Mutating a minibinder against a hexapeptide repeat transferase

An arginine on a helix near the target's N-terminus is the most distinctive residue of this site, with loop and helix residues of the starting binder gathered around it. The target is a hexapeptide repeat-containing transferase from Actinomycetota, and the sequence may cover only one domain of it. All the structures and binding outcomes here come from computation, and none has been measured.

Target sequence: MFRTDPEHAPAPTQDRTVIHSRTPESRAAYAEIRRAWEILGRLNALPPGDFDAMRALLGELTGQELDPSVRVLPPFHTDGGRNLRFGRNVFVNHGCTAMDLGGIDIGDDVMIGPNVHLISSGHPLDPATRRSQITTAPVRVGRGVWIAAGAMVLQGVTIGDDAVVAAGAVVTKSVPPRTLVAGVPARAIRAL

Starting binder, 63 residues: FIDNPEDDTPEEAAKLNAETAKWLIKKIKSPDASPRQRRNSAETLEEVLGYYLEAMAKIARKQ

This is the structural model for those sequences.
């Protein structure tokens, strides 16, 4: 008898919330992003392999005391950085972007290939509101996930534990645990 | 971006930054806030108060 395995069901893709222009929330976000520009400039100027300094600056950026096992290769880019959280034993290859305004949680044992984009924010599709609103929804990367080179993960997506996002994939919907997804938009290829 | 602070008049900047400071103080005082959230909001509040004071100085120079 065949039926959907609850342990393989994806977490729901989170609905968007809106930040309106000219509000306390939008102004606070701007202040946090300005703070981040200086910190990211220093982080991206580090000599190759200076992981102690990388963790110190990334800790300043995120407000998190990072586990010593975290390694992020510059260049690295964020929004404000304070909505970005790292688990233990995380590796992030060079050229990655974590637009964390809507929240980004990276679980334990995650590997992220070069030029990956984790995007927790956007704008409404409607031109009437596009320039006056930011949409946000969290991105969550489960433990043991591998996100291969050049992939993009959009707002509200949860990638289940031990899943694999193939190179160049554009993930628009949450991914079940232990699943390979690929393509634009990403589709399930097989169970792992 | 949805906001460009350079487009604000000093009066608009003062009003919004004051409102933002009040909003941040409320977040800092929330019983649900973690120590990290309180620290982060306090650092953002410091920056926002700087913007408020800059705007007030501009208003004072116009008068």
């Amino acid at each position: 008898m065949f039926r959907t395995d609850p342990e393989h069901a994806p977490a729901p893709t989170q609905d968007r919330t809106v930040i309106h222009s000219r509000t306390p929330e939008s102004r606070a976000a701007y202040a946090e992003i300005r703070r981040a520009w200086e910190i990211l400039g220093r982080l991206n100027a580090l000599p190759p392999g200076d992981f102690d300094a990388m963790r110190a600056l990334l800790g300043e950026l995120t407000g998190q005391e990072l586990d010593p096992s975290v390694r992020v290769l510059p260049p690295f880019h964020t929004d404000g950085g304070r909505n970005l959280r790292f688990g233990r034993n995380v590796f992030v290859n060079h050229g990655c972007t974590a637009m964390d305004l809507g929240g980004i949680d990276i679980g334990d044992d995650v590997m992220i290939g070069p030029n990956v984009h984790l995007i927790s924010s956007g704008h409404p599709l409607d031109p009437a509101t596009r320039r006056s609103q930011i949409t946000t929804a969290p991105v969550r990367v489960g433990r043991g996930v591998w996100i291969a080179a050049g992939a993009m993960v959009l707002q509200g997506v949860t990638i289940g534990d031990d899943a694999v996002v193939a190179a160049g994939a554009v993930v628009t919907k949450s991914v079940p645990p232990r699943t390979l997804v690929a393509g634009v938009p990403a589709r399930a290829i097989r169970a792992l | 971006f949805i906001d460009n602070p350079e487009d604000d008049t000093p009066e608009e900047a003062a009003k919004l930054n004051a409102e933002t400071a009040k909003w941040l103080i409320k977040k800092i005082k929330s019983p649900d806030a973690s120590p990290r959230q309180r620290r982060n909001s306090a650092e953002t509040l410091e920056e926002v108060l700087g913007y408020y004071l800059e705007a007030m100085a501009k208003i004072a120079r116009k008068q």

That arginine is the target's Arg27. Its helix runs from Pro24 to about Glu38, preceded by a loop carrying Arg22, and a separate loop brings Arg82 alongside. The binder meets this surface with an N-terminal loop and two helices. Each step mutates the incumbent, the best design so far, and is judged against it.

Step 1. With P5S, in the binder's N-terminal loop, predicted binding is weaker. Pro5 rests against the target's Arg27 and Tyr30, whereas serine leaves them and only grazes Arg22. The binder's Asp3 also loses its contacts with the target's Ser21 and Arg22, including a hydrogen bond to the Arg22 backbone. Proline offers a nonpolar ring and restricts the backbone, so it probably both covers this patch and holds the neighboring loop residues in position. The starting design remains the incumbent.

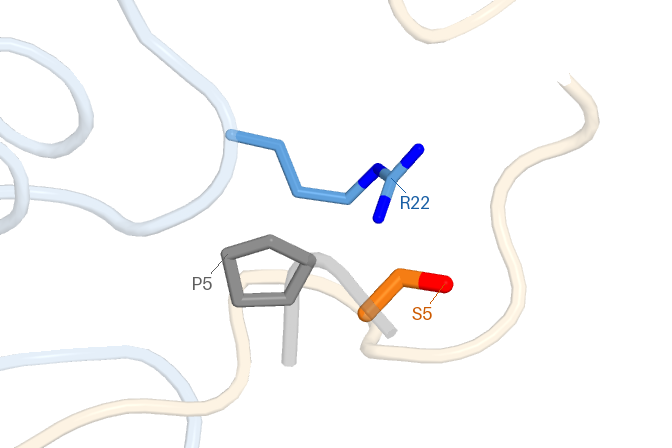
P5S near the target's Arg22, with the old binder laid onto the new pose, the old side chain in gray, the new one in orange and the target in blue. The close-ups each come from a single predicted structure, whose polar contacts are dashed; a bond that most other predictions lack is treated as absent in the text.

Step 2. P5Q in the loop and T20V in the first helix together give a design that is expected to be a much weaker binder. In the incumbent, Pro5 lies against the target's Arg27 and Tyr30, and Thr20 sits among its Pro24, Arg27 and Ala28. The mutant cannot be placed reliably on the target, so there are no new contacts to interpret. Glutamine removes the proline ring and valine swaps a hydroxyl for a methyl group, but this step cannot apportion the loss between them. Neither is kept.

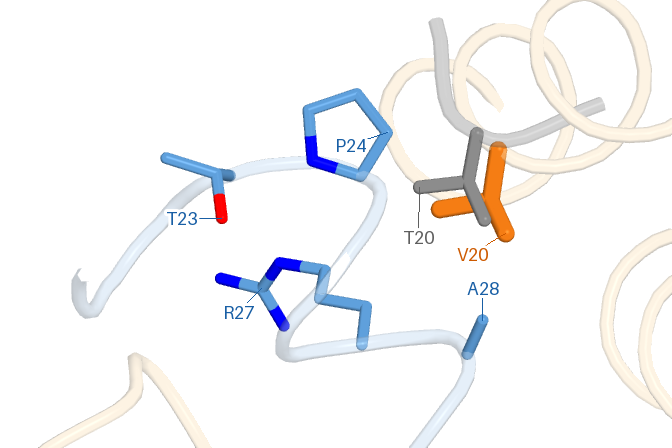
T20V with the target's Thr23, Pro24, Arg27 and Ala28.

Step 3. L16D, in the first helix, leaves predicted affinity about the same. Leu16 makes nonpolar contact with the target's Arg22, Thr23 and Arg27. Aspartate instead forms salt bridges with Arg22 and Arg27 while still leaning on the latter, and the binder's Phe1 gains contact with the target's Ser26. An arginine offers a hydrocarbon stem as well as a charged tip, and engaging either seems to serve about equally here. Leu16 stays.

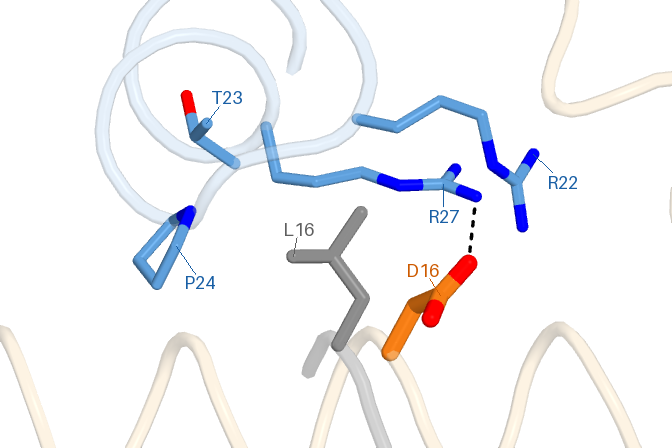
L16D with the target's Arg22, Thr23, Pro24 and Arg27.

Step 4. R36F and E47R are made together in the second helix, and predicted affinity increases. The binder's Arg36 donates a hydrogen bond to the backbone of the target's Thr62, but sits close to the like charge of its Arg85. Phenylalanine gives up that bond, removes the repulsion and lies against the target's Asp5 and Arg85. Glu47 hardly reaches the target's Ala31, whereas Arg47 hydrogen bonds to the Ala31 backbone, runs along Arg35 and forms a salt bridge with Glu38. Nearby, the binder's Asn40 changes how it hydrogen bonds to the target's Arg82, and Thr44 loses its bond to that residue. Each mutation plausibly improves the charge match, although their shares cannot be separated here. Both enter the new incumbent.

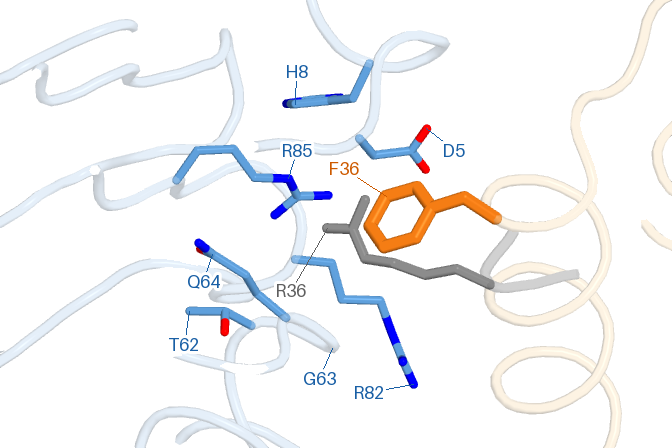
R36F with the target's Asp5, Thr62, Gly63, Arg82 and Arg85 among the surrounding residues.

Step 5. T44Y, also in the second helix, is predicted to be severely damaging. Thr44 fits against the target's Ala28 and Glu32 and hydrogen bonds to Glu32. With tyrosine, no trustworthy arrangement of the complex emerges. The likely reason is that the helices approach closely here, leaving room for a short hydroxyl-bearing side chain but not for an aromatic ring. Threonine is retained.

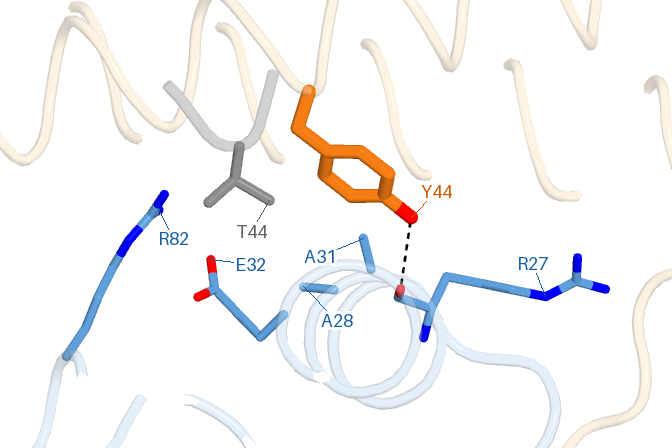
T44Y with the target's Arg27, Ala28, Ala31, Glu32 and Arg82.

Step 6. Predicted binding is essentially unchanged by D32K, in the loop between the binder's helices. Neither aspartate nor lysine keeps any lasting contact with the target. Even a charge reversal seems to matter little at this distance from the interface, and the incumbent keeps Asp32.

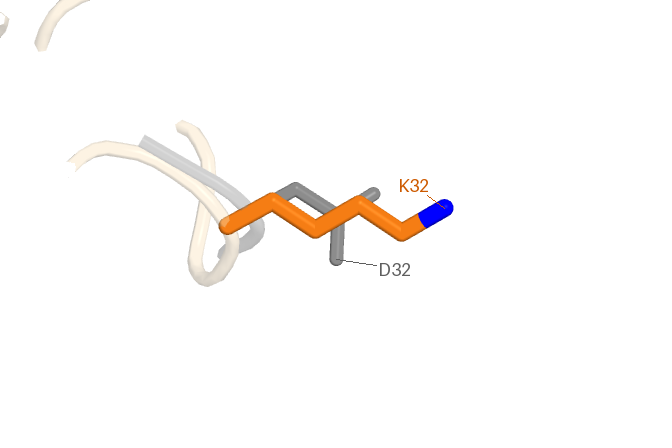
D32K, with no target residue near enough to be drawn.

Step 7. R39W, in the second helix, is expected to make a weaker binder. In the incumbent, Arg39 only brushes the target's Gly63, and tryptophan finds no consistent partner at all. Elsewhere, the binder's Ile2 loses the target's His20, Asp3 loses Ser21, and Asn40 loses its hydrogen bond to Arg82. So faint a contact at position 39 hardly explains the result, though the scattered losses suggest that the bulky ring shifts how the whole binder sits. The mutation is dropped.

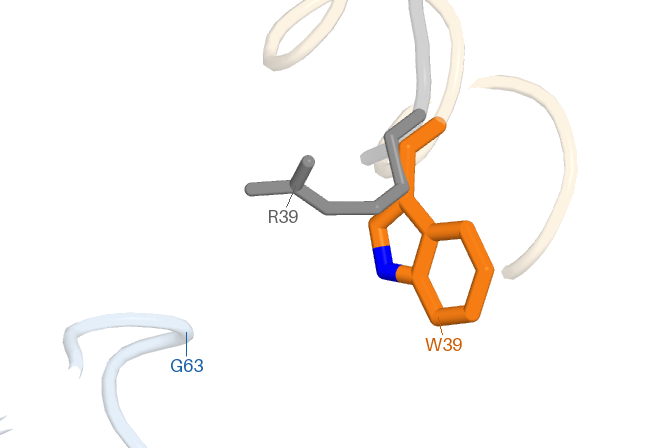
R39W with the target's Gly63.

Step 8. E19D, in the first helix, is predicted to be tolerated, with no real gain or loss. Glutamate and aspartate alike make only glancing contact with the target's Pro24. Shortening an acid that has no charged partner on the target appears to be of little consequence, and Glu19 remains.

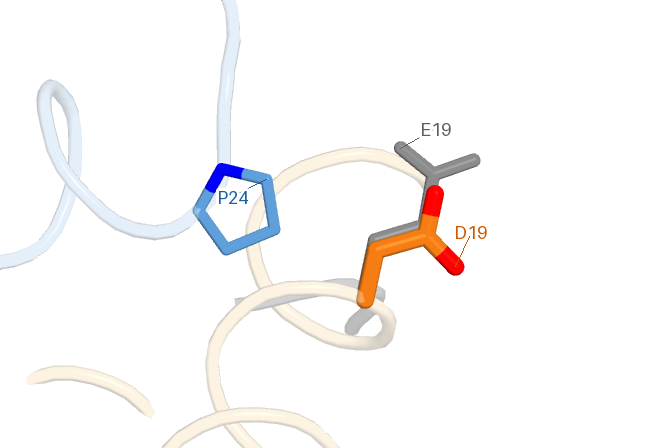
E19D with the target's Pro24.

Step 9. With D8E, in the N-terminal loop, predicted binding is stronger. Asp8 forms salt bridges with the target's Arg22 and Arg27, and glutamate keeps the same partners. The differences lie around it: the binder's Asn17 gains a hydrogen bond to Arg27, while Pro5 slips off Arg27 and Ile2 off the target's His20. The extra methylene may let the carboxylate reach the arginines in a more relaxed geometry, with Arg27 settling toward Asn17, though the contacts alone do not establish this. Glu8 joins the incumbent.

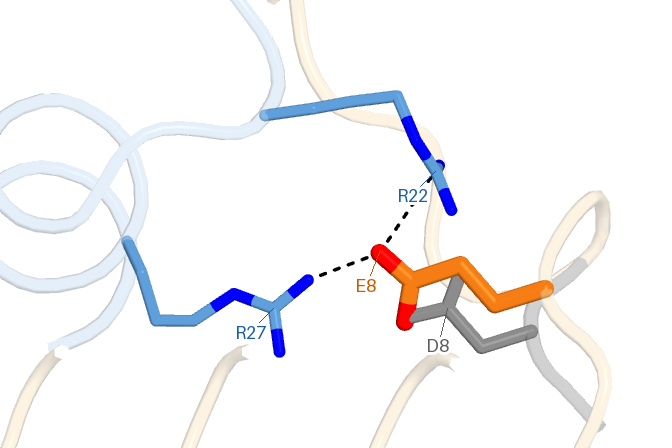
D8E with the target's Arg22 and Arg27.

Step 10. Y51F, in the second helix, makes little difference to predicted affinity. Tyr51 lies against the target's Ala31 and Arg34. Phenylalanine keeps those contacts and adds Arg27 and Tyr30, while the binder's Glu43 loses some contact with the target's Arg82. The ring therefore seems more relevant than the hydroxyl. With no advantage to the swap, Tyr51 stays.

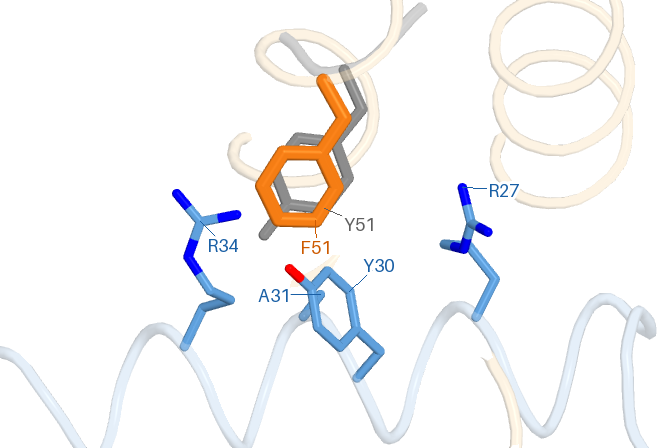
Y51F with the target's Arg27, Tyr30, Ala31 and Arg34.

Step 11. N40R, in the second helix, is predicted to be advantageous. Asn40 touches the target's Phe2 and Arg82 and hydrogen bonds to Arg82. Arginine reaches the target's Glu32 for a salt bridge and hydrogen bonds to Asn83, while still lying along Arg82. The new polar interactions apparently outweigh the closeness of that like charge, perhaps because Glu32 helps offset it. The binder's Ile2, Leu16 and Tyr51 also pick up the target's His20, Pro24 and Tyr30, respectively, while Ser34 and Phe36 let go of the target's N-terminal tail. Arg40 is carried forward in the new incumbent.

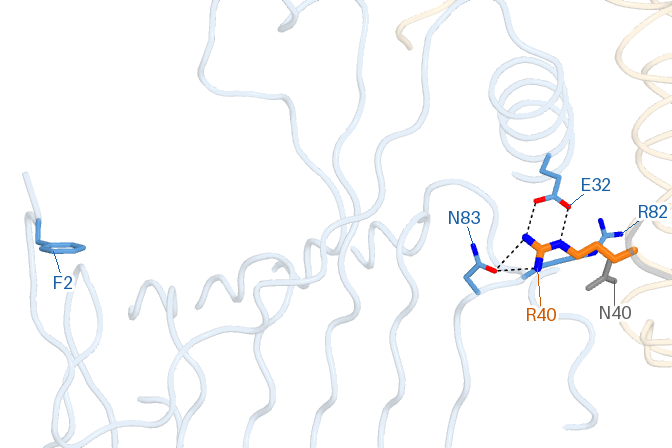
N40R with the target's Phe2, Glu32, Arg82 and Asn83.

Step 12. Predicted affinity decreases with D7F, in the N-terminal loop. Asp7 is just within reach of the target's Arg22, and phenylalanine makes no sustained contact. Other changes are mixed: the binder's Asp3 gains a salt bridge with the target's Arg27 and Thr44 a hydrogen bond to Arg82, but Leu16 loses Pro24. These contacts do not clearly account for the decrease. Possibly an acid suits the arginine-rich surroundings better than an exposed ring does. Asp7 is kept.

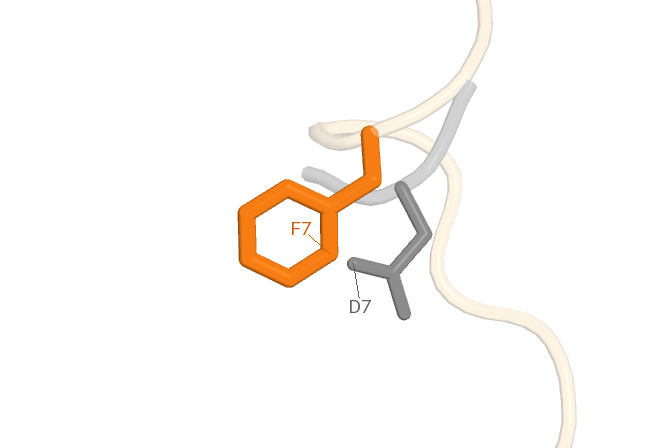
D7F, with no target residue close enough to appear.

Step 13. D3Y, in the same loop, yields a design expected to be a weaker binder. Asp3 hydrogen bonds to the target's Ser26 and to the backbone of Arg22, at the start of the target helix. Tyrosine makes neither bond and rests against the target's Tyr30, while the binder's Phe1 loses Ser26, Ala29 and Tyr30. The new ring seems to give up a polar anchor only to compete for surface that Phe1 already covers. The incumbent stands.

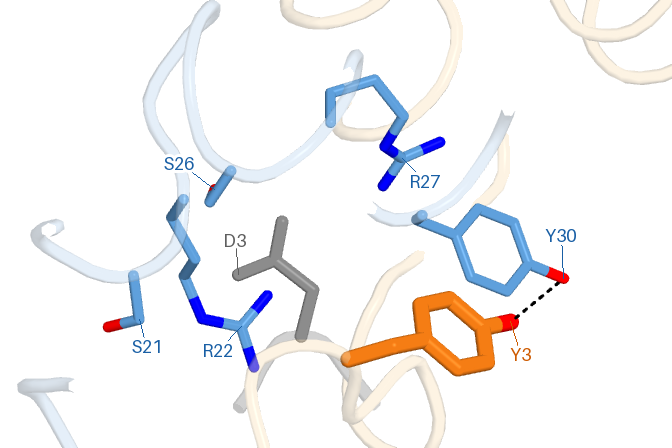
D3Y with the target's Ser21, Arg22, Ser26, Arg27 and Tyr30.

Step 14. For D3E, predicted binding is weaker. Glutamate keeps the hydrogen bond to the target's Ser26 and touches Tyr30, but misses the Arg22 backbone. The binder's Phe1 loses the target's Ser26 and Ala29, and Ile2 loses Ile19. As with tyrosine, a longer side chain forfeits the backbone bond and disturbs Phe1, which suggests that charge alone is not enough and the short reach of aspartate matters. The lengthening that is predicted to help at position 8 does not transfer here, and Asp3 stays.

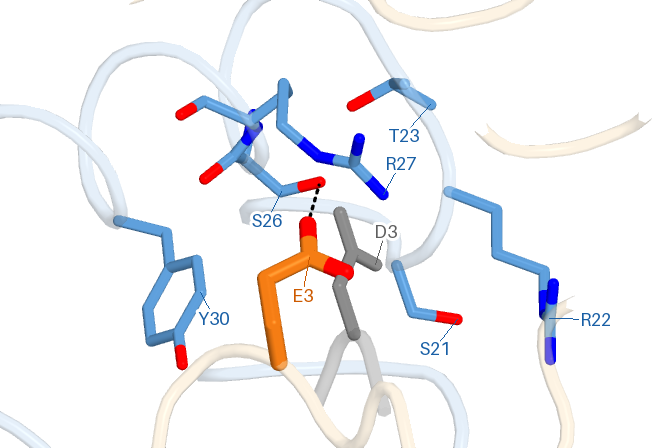
D3E with the target's Ser21, Arg22, Thr23, Ser26, Arg27 and Tyr30.

Step 15. With R47L, in the second helix, predicted affinity decreases sharply. Arg47 lies along the target's Ala31 and Arg35 and ends in a salt bridge with Glu38. Leucine still contacts Ala31 and Arg35 and adds Glu32, but cannot pair with Glu38. The binder's Ser34 and Phe36 move onto the target's N-terminal tail, while Leu16 loses the target's Arg22 and Thr23, and Ile2 loses His20. Nonpolar contact seems a poor substitute for the salt bridge, which may help set the position of the whole binder. This supports a real contribution from E47R in step 4, and Arg47 is retained.

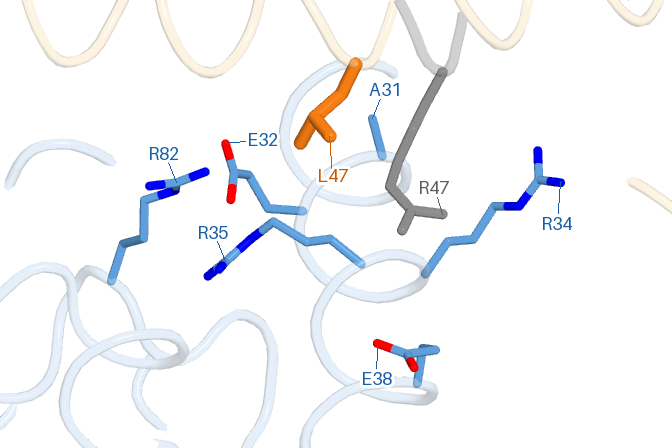
R47L with the target's Ala31, Glu32, Arg34, Arg35, Glu38 and Arg82.

Step 16. T20I, in the first helix, is expected to make a far weaker binder. Thr20 nestles among the target's Pro24, Arg27 and Ala28, and with isoleucine the binder's placement becomes too uncertain to describe. The design carrying valine here in step 2 fares similarly, although it also has P5Q. Isoleucine may crowd this tight spot, but valine is about the size of threonine, so the shared loss of the hydroxyl may matter too. No hydrogen bond from Thr20 to the target is evident, which leaves the mechanism open. Thr20 stays.

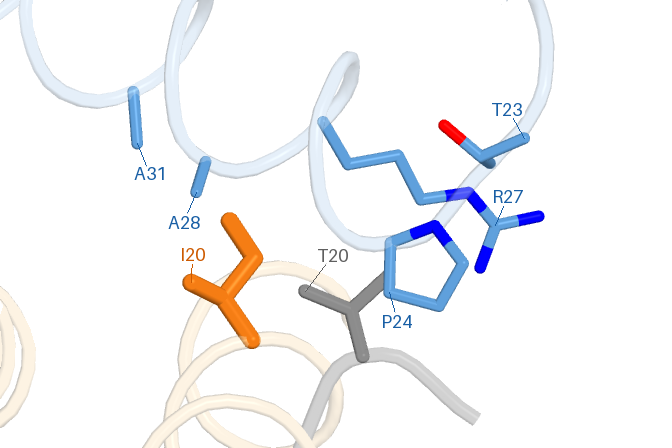
T20I with the target's Thr23, Pro24, Arg27, Ala28 and Ala31.

Step 17. I2Q in the N-terminal loop, combined with R47P in the second helix, is predicted to be damaging. Ile2 tucks between the target's Ile19 to Ser21 and Ser132 to Ile134. Gln2 leaves that patch for the target's Arg131, with which it makes a backbone-to-backbone hydrogen bond. Pro47 scarcely meets the target's Ala31, loses Arg35 and the Glu38 salt bridge, and may strain the binder's helix. Either mutation could be responsible, and the contacts do not explain why the predicted loss is smaller than for R47L alone. Neither is adopted.

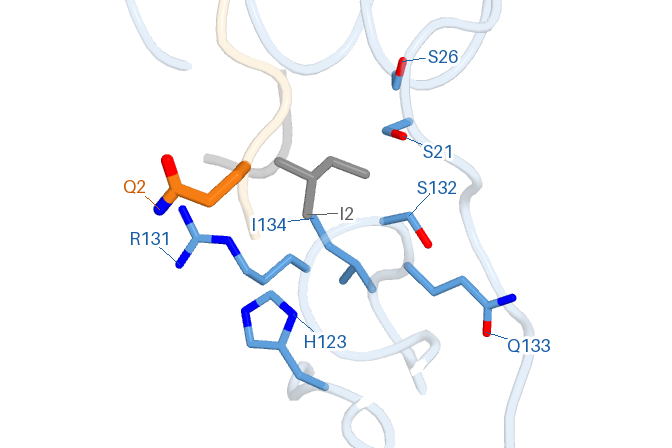
I2Q with the target's Ser21, His123, Arg131, Ser132, Gln133 and Ile134 among the nearby residues.

The best design overall is the incumbent from step 11, carrying D8E, R36F, N40R and E47R. It is expected to be a much stronger binder than the starting design, and its interface is modelled with confidence.

Final binder: FIDNPEDETPEEAAKLNAETAKWLIKKIKSPDASPFQRRRSAETLERVLGYYLEAMAKIARKQ

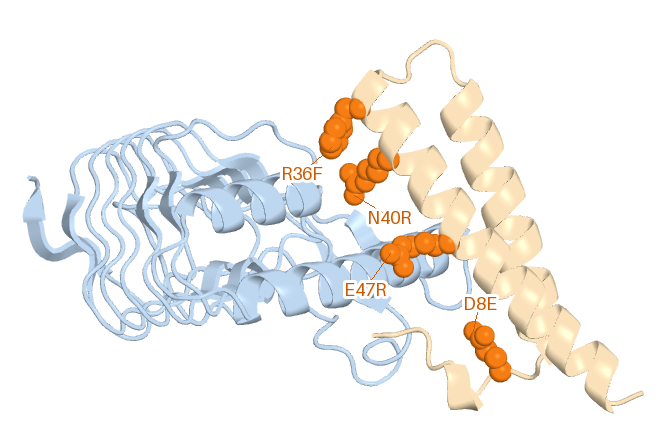
The whole final complex, with the target in pale blue, the binder in pale orange and the side chains that differ from the start as orange spheres.

For this target, the predictions favor a binder that matches charge at each end of the site. Toward the target's Arg22 and Arg27 they favor acids, with glutamate preferred to aspartate at binder position 8, supported by Glu12 and Asn17. Toward the target's Glu32 and Glu38 they favor arginines at binder positions 40 and 47, with Glu43 facing the target's Arg82. Phenylalanine at position 36 avoids a like charge near the target's Arg85, though its benefit is never tested alone.

The predictions also favor a close fit: a short aspartate at binder position 3 for the target's Ser26 and Arg22 backbone, proline at 5 against Tyr30, and threonines at 20 and 44 on either side of Ala28. The binder's Phe1, Ile2 and Trp23 supply nonpolar contact, although none is mutated on its own. Position 16 accepts leucine or aspartate, position 51 accepts tyrosine or phenylalanine, and positions 19 and 32 tolerate the swaps tried. The changes to avoid, on these predictions, are larger side chains at 3, 20 and 44, loss of the proline at 5 or the arginine at 47, and aromatic rings at 7 and 39, where they find nothing on the target to rest against.